Biochemist: What surface does this small helical binder cover on the large ribosomal subunit protein uL23, from unclassified Actinomycetota?

The target: MKDPRDIIISPIVSEKSYAAVEQKQYSFYIDPRVDKEEVKKAFEKIFNVTVLSVNTINVKAKPKRLGKSTGYSARMKKAIVKVGKKDKIDFFESTV

The starting binder: PSELERAIMEGARVLDDGRSSRRDLRRARRRLMREARRSLRENGEVPPMAAITLIVLSIKLEKQ

Modelled complex:
């Protein structure tokens, strides 16, 4: 199994992703080589929550537009992770 | 957008940018940490996106 820290690349921050947080859905760019089960396990380990479902979407890499075509087009994959309604993602955990 | 929202967006941008250095990650985490602590003091909680972004920044910086 891949290191969970290598599976999740970055959170997706957009108006749509912020609205989904209200429904306990969180979107990330992830390693394109992993499947739903690996994403679920990694997310649960990293964030200490129960994952109800994972949806993955293949996303085209953003092309470089500055005057010249380049040979690099990195593949990306997006994951939408739905978390249990009772679970909370907290970084500080200072408010027991 | 608020200062907290700006810090969240910067953290996500730095994480998504394959050219970001570890120094860039630390700087983004420090900024977001400051704004998240302010939110905790003022509102009693930290928004989920702030917590998520901090966790991802932290695990990437743990990786050697």
């Amino acid at each position: 199994m891949k290191d969970p820290r290598d599976i999740i690349i970055s959170p997706i921050v957009s108006e749509k992703s912020y609205a989904a947080v209200e429904q306990k859905q969180y979107s990330f760019y992830i390693d394109p080589r992993v499947d739903k089960e690996e994403v679920k396990k990694a997310f649960e380990k990293i964030f200490n929550v129960t994952v109800l479902s994972v949806n993955t979407i293949n996303v085209k890499a953003k092309p470089k537009r500055l005057g010249k075509s380049t040979g690099y087009s990195a593949r990306m994959k997006k994951a939408i992770v739905k978390v249990g309604k009772k679970d909370k993602i907290d970084f500080f955990e200072s408010t027991v | 957008p608020s200062e907290l929202e700006r810090a969240i967006m910067e953290g996500a941008r730095v994480l998504d940018d394959g050219r970001s250095s570890r120094r860039d990650l630390r700087r983004a985490r420090r900024r977001l940490m400051r704004e998240a602590r302010r939110s905790l003091r003022e509102n009693g909680e930290v928004p989920p996106m702030a917590a998520i972004t901090l966790i991802v920044l932290s695990i990437k910086l743990e990786k050697q």

Structural biologist: A largely hydrophobic patch around target P11, Y26, F28 and F47, flanked by the target's two ends. Binder helix 3 lies across it, helix 1 meets target V13 and Y29, and helix 2 meets the C-terminal tail. Every structure and outcome here is a computed prediction, not a measurement.

Biochemist: Each round mutates the best design so far, the template. Would D16F/M49L/A51K/S58R be preferred over the start?

Structural biologist: Yes, it is predicted to bind better and becomes the template. In helix 1, F16 keeps the contact with target Y29 and extends its ring to K62 and M76. L49 still meets target Y18 and V21, while K51 and R58, also in helix 3, add hydrogen bonds to the target backbone at I89 and T95. No one mutation can take the credit.

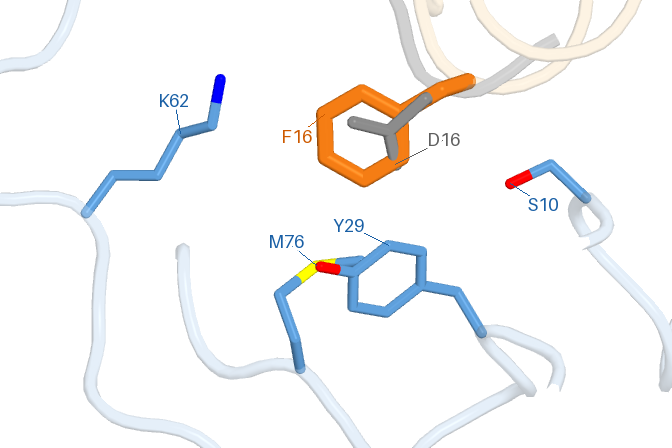
D16F near target Y29, K62 and M76, with the old side chain gray, the new one orange and target residues blue, as in every close-up. Only one of the repeated predictions is pictured each time, with dashes for its possible hydrogen bonds; the description keeps to bonds found in a majority of the models.

Biochemist: Is L40M/V56F a tighter or a looser binder than the new template?

Structural biologist: Much looser, by prediction. Position 40 in helix 2 loses its contact with target F92. F56 presses against target I8, S10, P11, F28 and F47, where valine made little contact, and binder K60 loses its hydrogen bonds to the target backbone. The ring may crowd the site, but either mutation could be responsible.

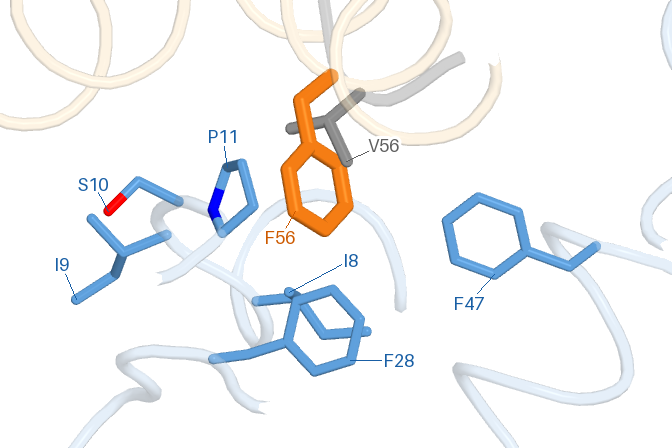
V56F among target I8, P11, F28 and F47.

Biochemist: Should I expect A12K/L40M to boost binding?

Structural biologist: No, expect a large decline. K12 reaches target V13, but the binder shifts and helix 1 loses contacts with target S10 and Y29. M40 only grazes target F92. Two poor results now share L40M, which makes it a suspect without isolating it.

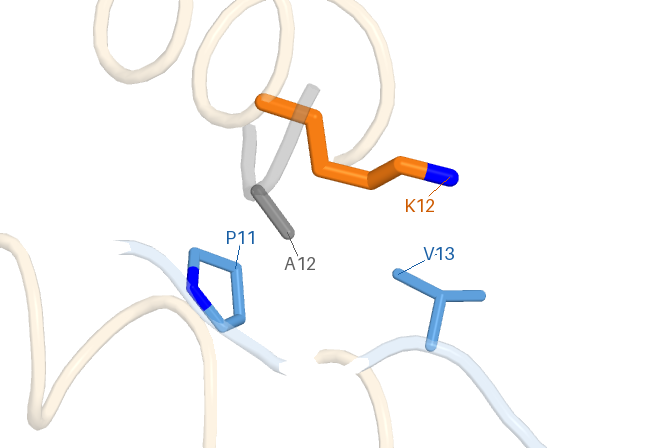
A12K beside target P11 and V13.

Biochemist: Would I59M be preferred?

Structural biologist: No, neither is predicted to bind better. Near the end of helix 3, either hydrophobic side chain rests against target R5 and I46, so the template stays.

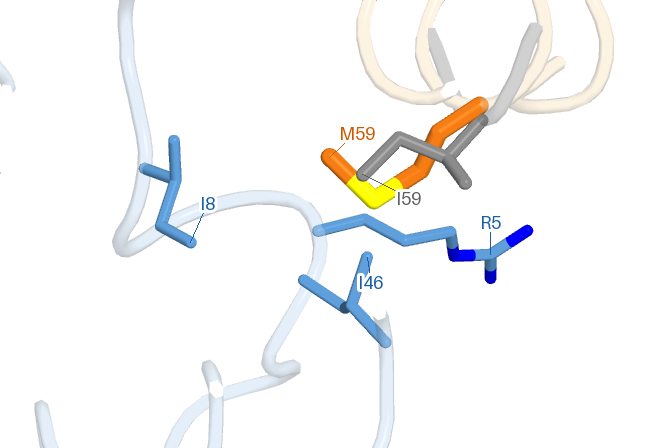
I59M near target R5, I8 and I46.

Biochemist: Is K51N tighter or looser?

Structural biologist: Neither; predicted affinity about matches the template. Asparagine keeps the hydrogen bond to the backbone of target I89 and adds one to F91. Lysine's positive charge therefore seems dispensable, though we keep K51.

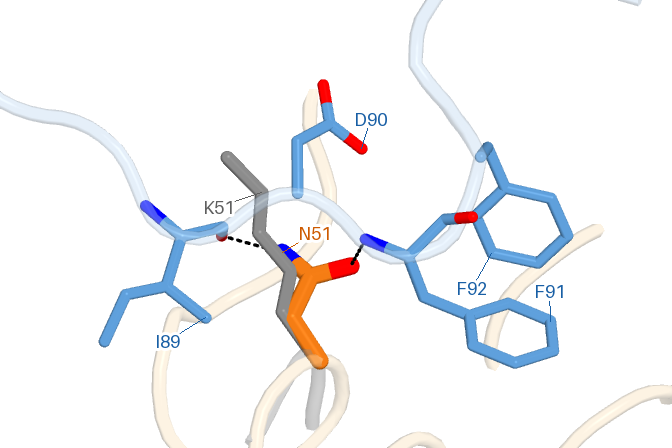
K51N beside target I89, D90 and F91.

Biochemist: Should I expect a boost from T53V/I59M?

Structural biologist: No, expect a decline. Since I59M alone is neutral, T53V is the likelier cause. Valine is about threonine's size and still touches target P11, but lacks the hydroxyl. Binder K63 also loses some contact with target D6, though the contacts offer no clear explanation.

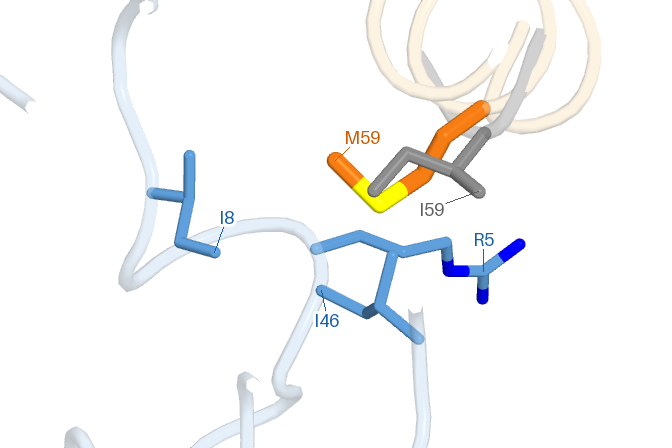
I59M, from T53V/I59M, near target R5 and I46.

Biochemist: Would E62D be preferred?

Structural biologist: Yes, it is predicted to bind better and becomes the template. The mutation shortens an acidic side chain at the end of helix 3. Both versions only brush target R5, so the contacts don't explain the gain.

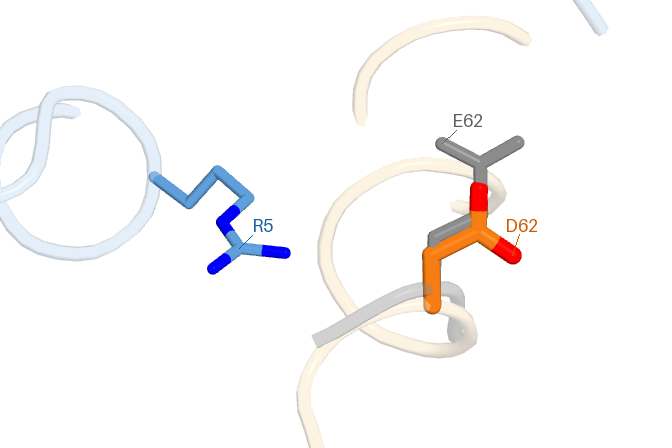
E62D near target R5.

Biochemist: Is L54A/R58N tighter or looser than that?

Structural biologist: Looser, in the prediction. In this template, binder L54 lies against target F91 and V96, and R58 hydrogen-bonds to the backbone of target S94 and V96. Alanine hardly reaches F91, and asparagine holds nothing consistently. Shortening both probably loosens the grip on the target's tail.

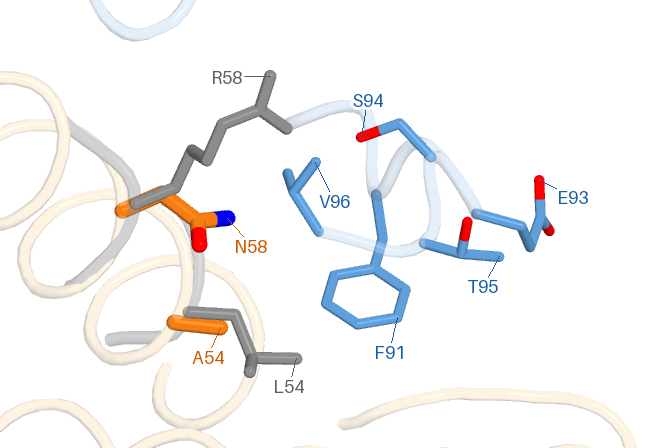
L54A and R58N beside target F91, S94 and V96.

Biochemist: Should I expect A12K/P48L/K60E/K63I to help?

Structural biologist: No, expect a large decline, with no reliable placement of the binder. In the template, P48 touches target V21, K60 hydrogen-bonds to the backbone of target R5 and I8, and K63 forms a salt bridge with target D6. Glutamate and isoleucine can't replace those lysine interactions, but blame can't be divided among the mutations.

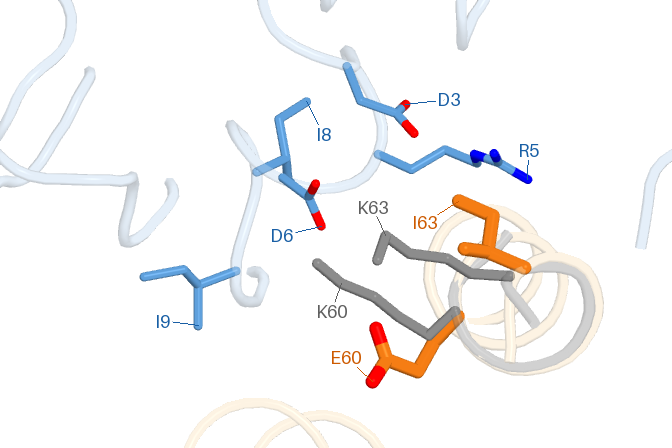
K60E and K63I near target R5, D6 and I8, with the variant laid onto the template's pose.

Biochemist: Would E5R/V56M be preferred?

Structural biologist: No, the two are predicted to bind about equally. In helix 1, the new arginine forms a salt bridge with target E15 and touches Y18. M56 spreads across target I8 through P11, F28 and F47, while binder K60 loses its backbone hydrogen bonds. Gains and losses may cancel. Those bonds also vanish with L40M/V56F, so their loss alone seems unlikely to explain that much poorer result.

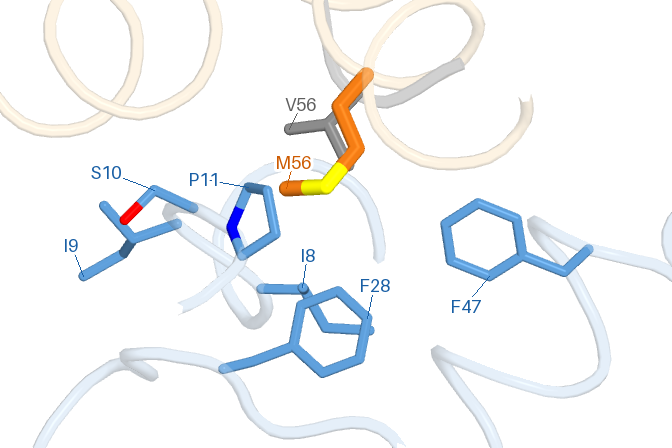
V56M among target I8, P11, F28 and F47.

Biochemist: With D62 in the template, is I59M tighter or looser?

Structural biologist: Neither; predicted affinity is again about the same. Methionine keeps isoleucine's contacts with target R5 and I46.

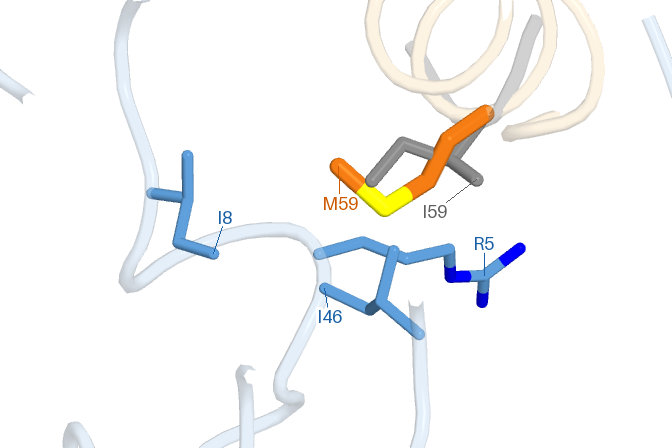
I59M beside target R5, I8 and I46.

Biochemist: Should I expect F16L/R29Y/I55V/K63S to boost binding?

Structural biologist: No, expect a steep decline. L16 keeps target Y29 and picks up S10, but loses K62 and M76. Replacing binder R29 in helix 2 removes a hydrogen bond to the backbone of target V96, and S63 gives up the salt bridge with target D6. V55 still touches target F47. Several separate losses probably add up.

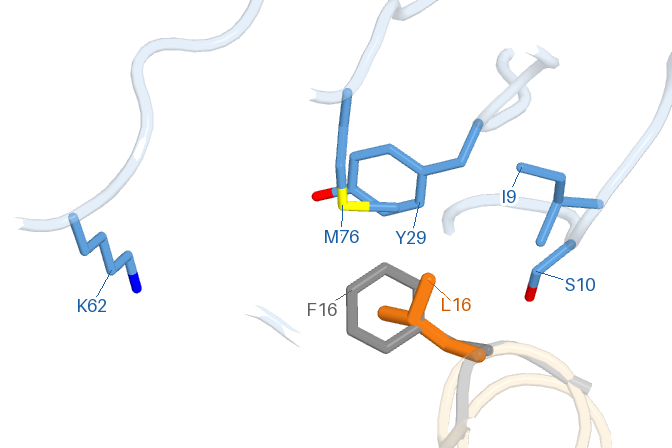
F16L near target S10, Y29, K62 and M76.

Biochemist: Would L15M be preferred?

Structural biologist: No, the template is predicted to bind better. In helix 1, methionine keeps leucine's contact with target S10 and adds P11, while binder K60 loses its hydrogen bond to target R5. Leucine's shape may simply fit this strand better.

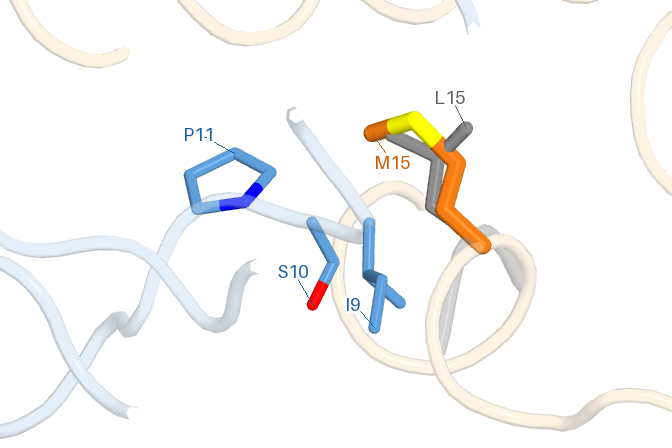
L15M beside target I9, S10 and P11.

Biochemist: Is L15F/R29K/P48G/D62E tighter or looser?

Structural biologist: Far looser, by prediction, and the binder finds no dependable position. The mutations alter the residues facing target S10, V96 and V21, and undo the favorable E62D. Glycine could also make the start of helix 3 too flexible, but there are no trustworthy contacts to judge by.

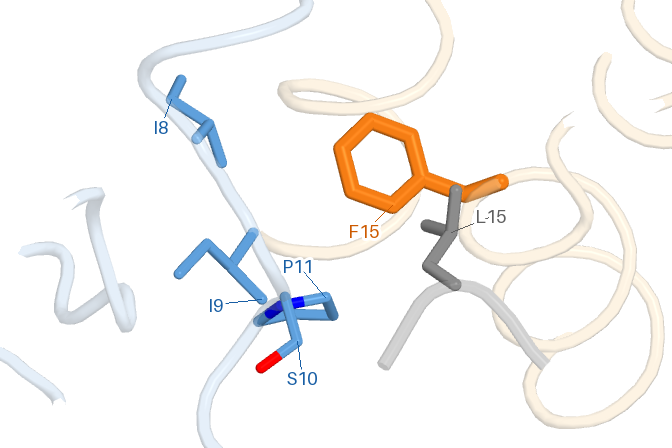
L15F near target I8, S10 and P11.

Biochemist: Should I expect a boost from I8N/L49I?

Structural biologist: No, expect a decline. Binder N8 still touches target V13 and adds a hydrogen bond to Y18. I49 keeps target Y18 and V21 and adds V13 and S17. Those additions don't explain a loss. Perhaps a polar amide suits V13 poorly, or isoleucine's branching suits the helix less well.

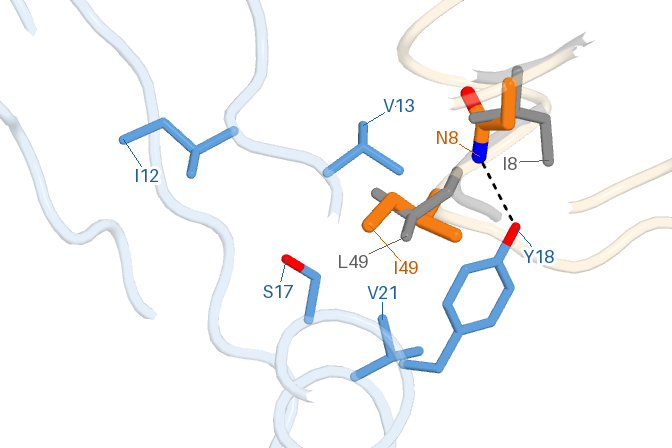
I8N and L49I near target V13, S17, Y18 and V21.

Biochemist: Would M33L/I52V be preferred?

Structural biologist: Yes, it is predicted to bind better and becomes the template. In helix 2, L33 keeps target F91 and lets go of V96. V52 keeps target Y26, F28 and F47 and trades I89 for P11, while binder P48 and V56 gain contacts with target Y26 and F47, respectively. The smaller valine may let helix 3 settle more snugly, though M33L could equally contribute.

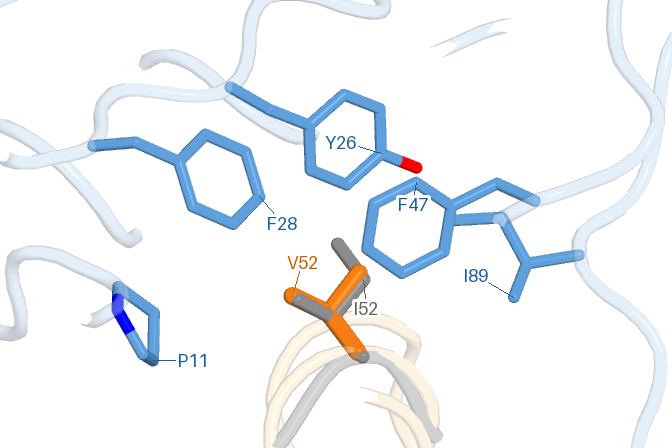
I52V among target P11, Y26, F28, F47 and I89.

Biochemist: Is L15I tighter or looser than this template?

Structural biologist: Looser, in the prediction. Like methionine, isoleucine touches both target S10 and P11, yet does worse than leucine. The contacts don't show why, but hydrophobicity alone seems insufficient here.

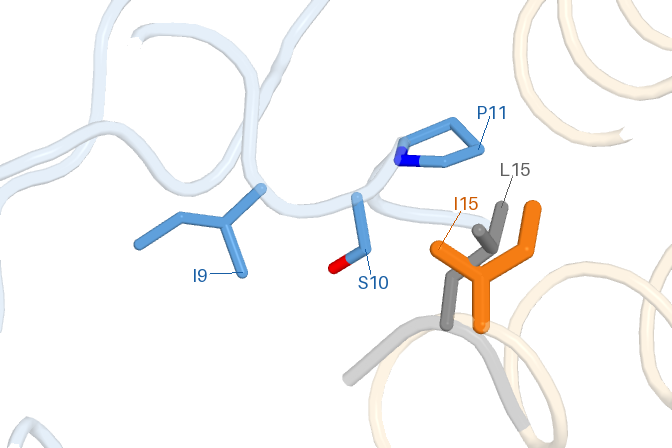
L15I beside target I9, S10 and P11.

Biochemist: Should I expect P48H to boost binding?

Structural biologist: No, expect a large decline. Histidine still meets target V21 and Y26, but further along helix 3, K51 and R58 lose hydrogen bonds to target I89 and S94, and V56 loses target F47. Proline's compact, rigid ring may seat the whole helix, which would also fit the poor variants containing P48L and P48G.

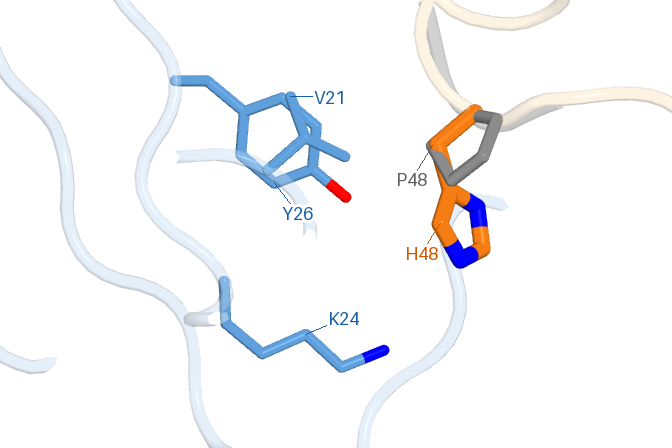
P48H near target V21, K24 and Y26.

Biochemist: Would R58Q be preferred?

Structural biologist: No, the template is predicted to bind far better. Glutamine makes no lasting target contact, so the hydrogen bonds to the backbone of target S94 and V96 disappear. Binder A36 and V46 also lose target F91, and a new hydrogen bond from binder R37 to target T95 doesn't compensate. As R58N hinted, arginine's reach and charged, hydrogen-bonding tip probably secure the tail.

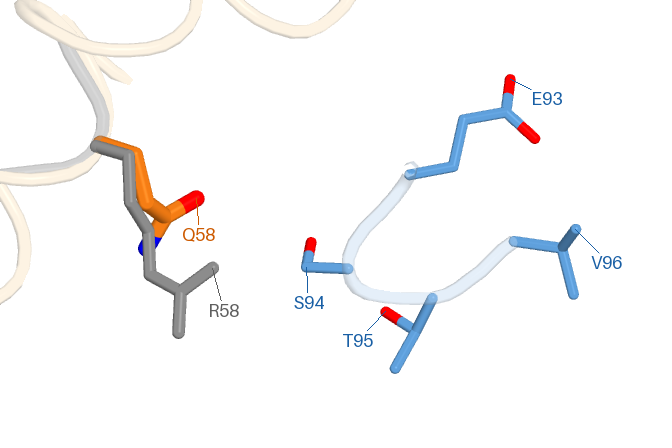
R58Q near target S94, T95 and V96.

Biochemist: Which design is best overall?

Structural biologist: The one carrying D16F/M33L/M49L/A51K/I52V/S58R/E62D. It is predicted to bind far better than the start, with a confidently modelled interface.

Its sequence: PSELERAIMEGARVLFDGRSSRRDLRRARRRLLREARRSLRENGEVPPLAKVTLIVLRIKLDKQ

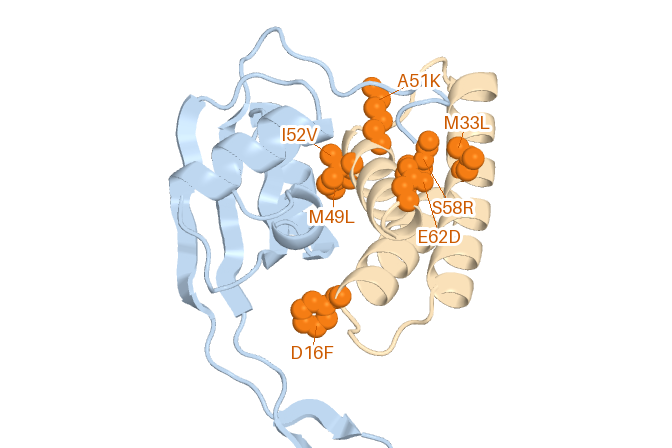
The final complex, with the target pale blue, the binder pale orange and side chains that differ from the start as orange spheres.

Biochemist: So what does this target want from a binder?

Structural biologist: The predictions favor a closely fitted, hydrophobic helix 3 with polar anchors. P48 and L49 cover target V21, and V52, I55 and V56 gather around target F47, with T53 against P11. Position 59 accepts isoleucine or methionine. Binder L33, A36, L40, V46 and L54 surround target F91. In helix 1, leucine is favored at 15, and the best design has F16 against target Y29 and M76.

Among the anchors, the evidence is strongest for R58, which holds the backbone of the target's tail. Position 51 can bond to the target backbone with lysine or asparagine. Binder R29, K60 and K63 add hydrogen bonds and a salt bridge, though none is mutated alone, and aspartate beats glutamate at 62 for no evident reason.

The predictions argue against replacing P48 or L15, shortening R58 and, probably, T53V. A12K, L40M and V56F are suspect, but appear only in combinations. Extra contacts alone are a poor guide, since several variants gain them and are still predicted to bind less well.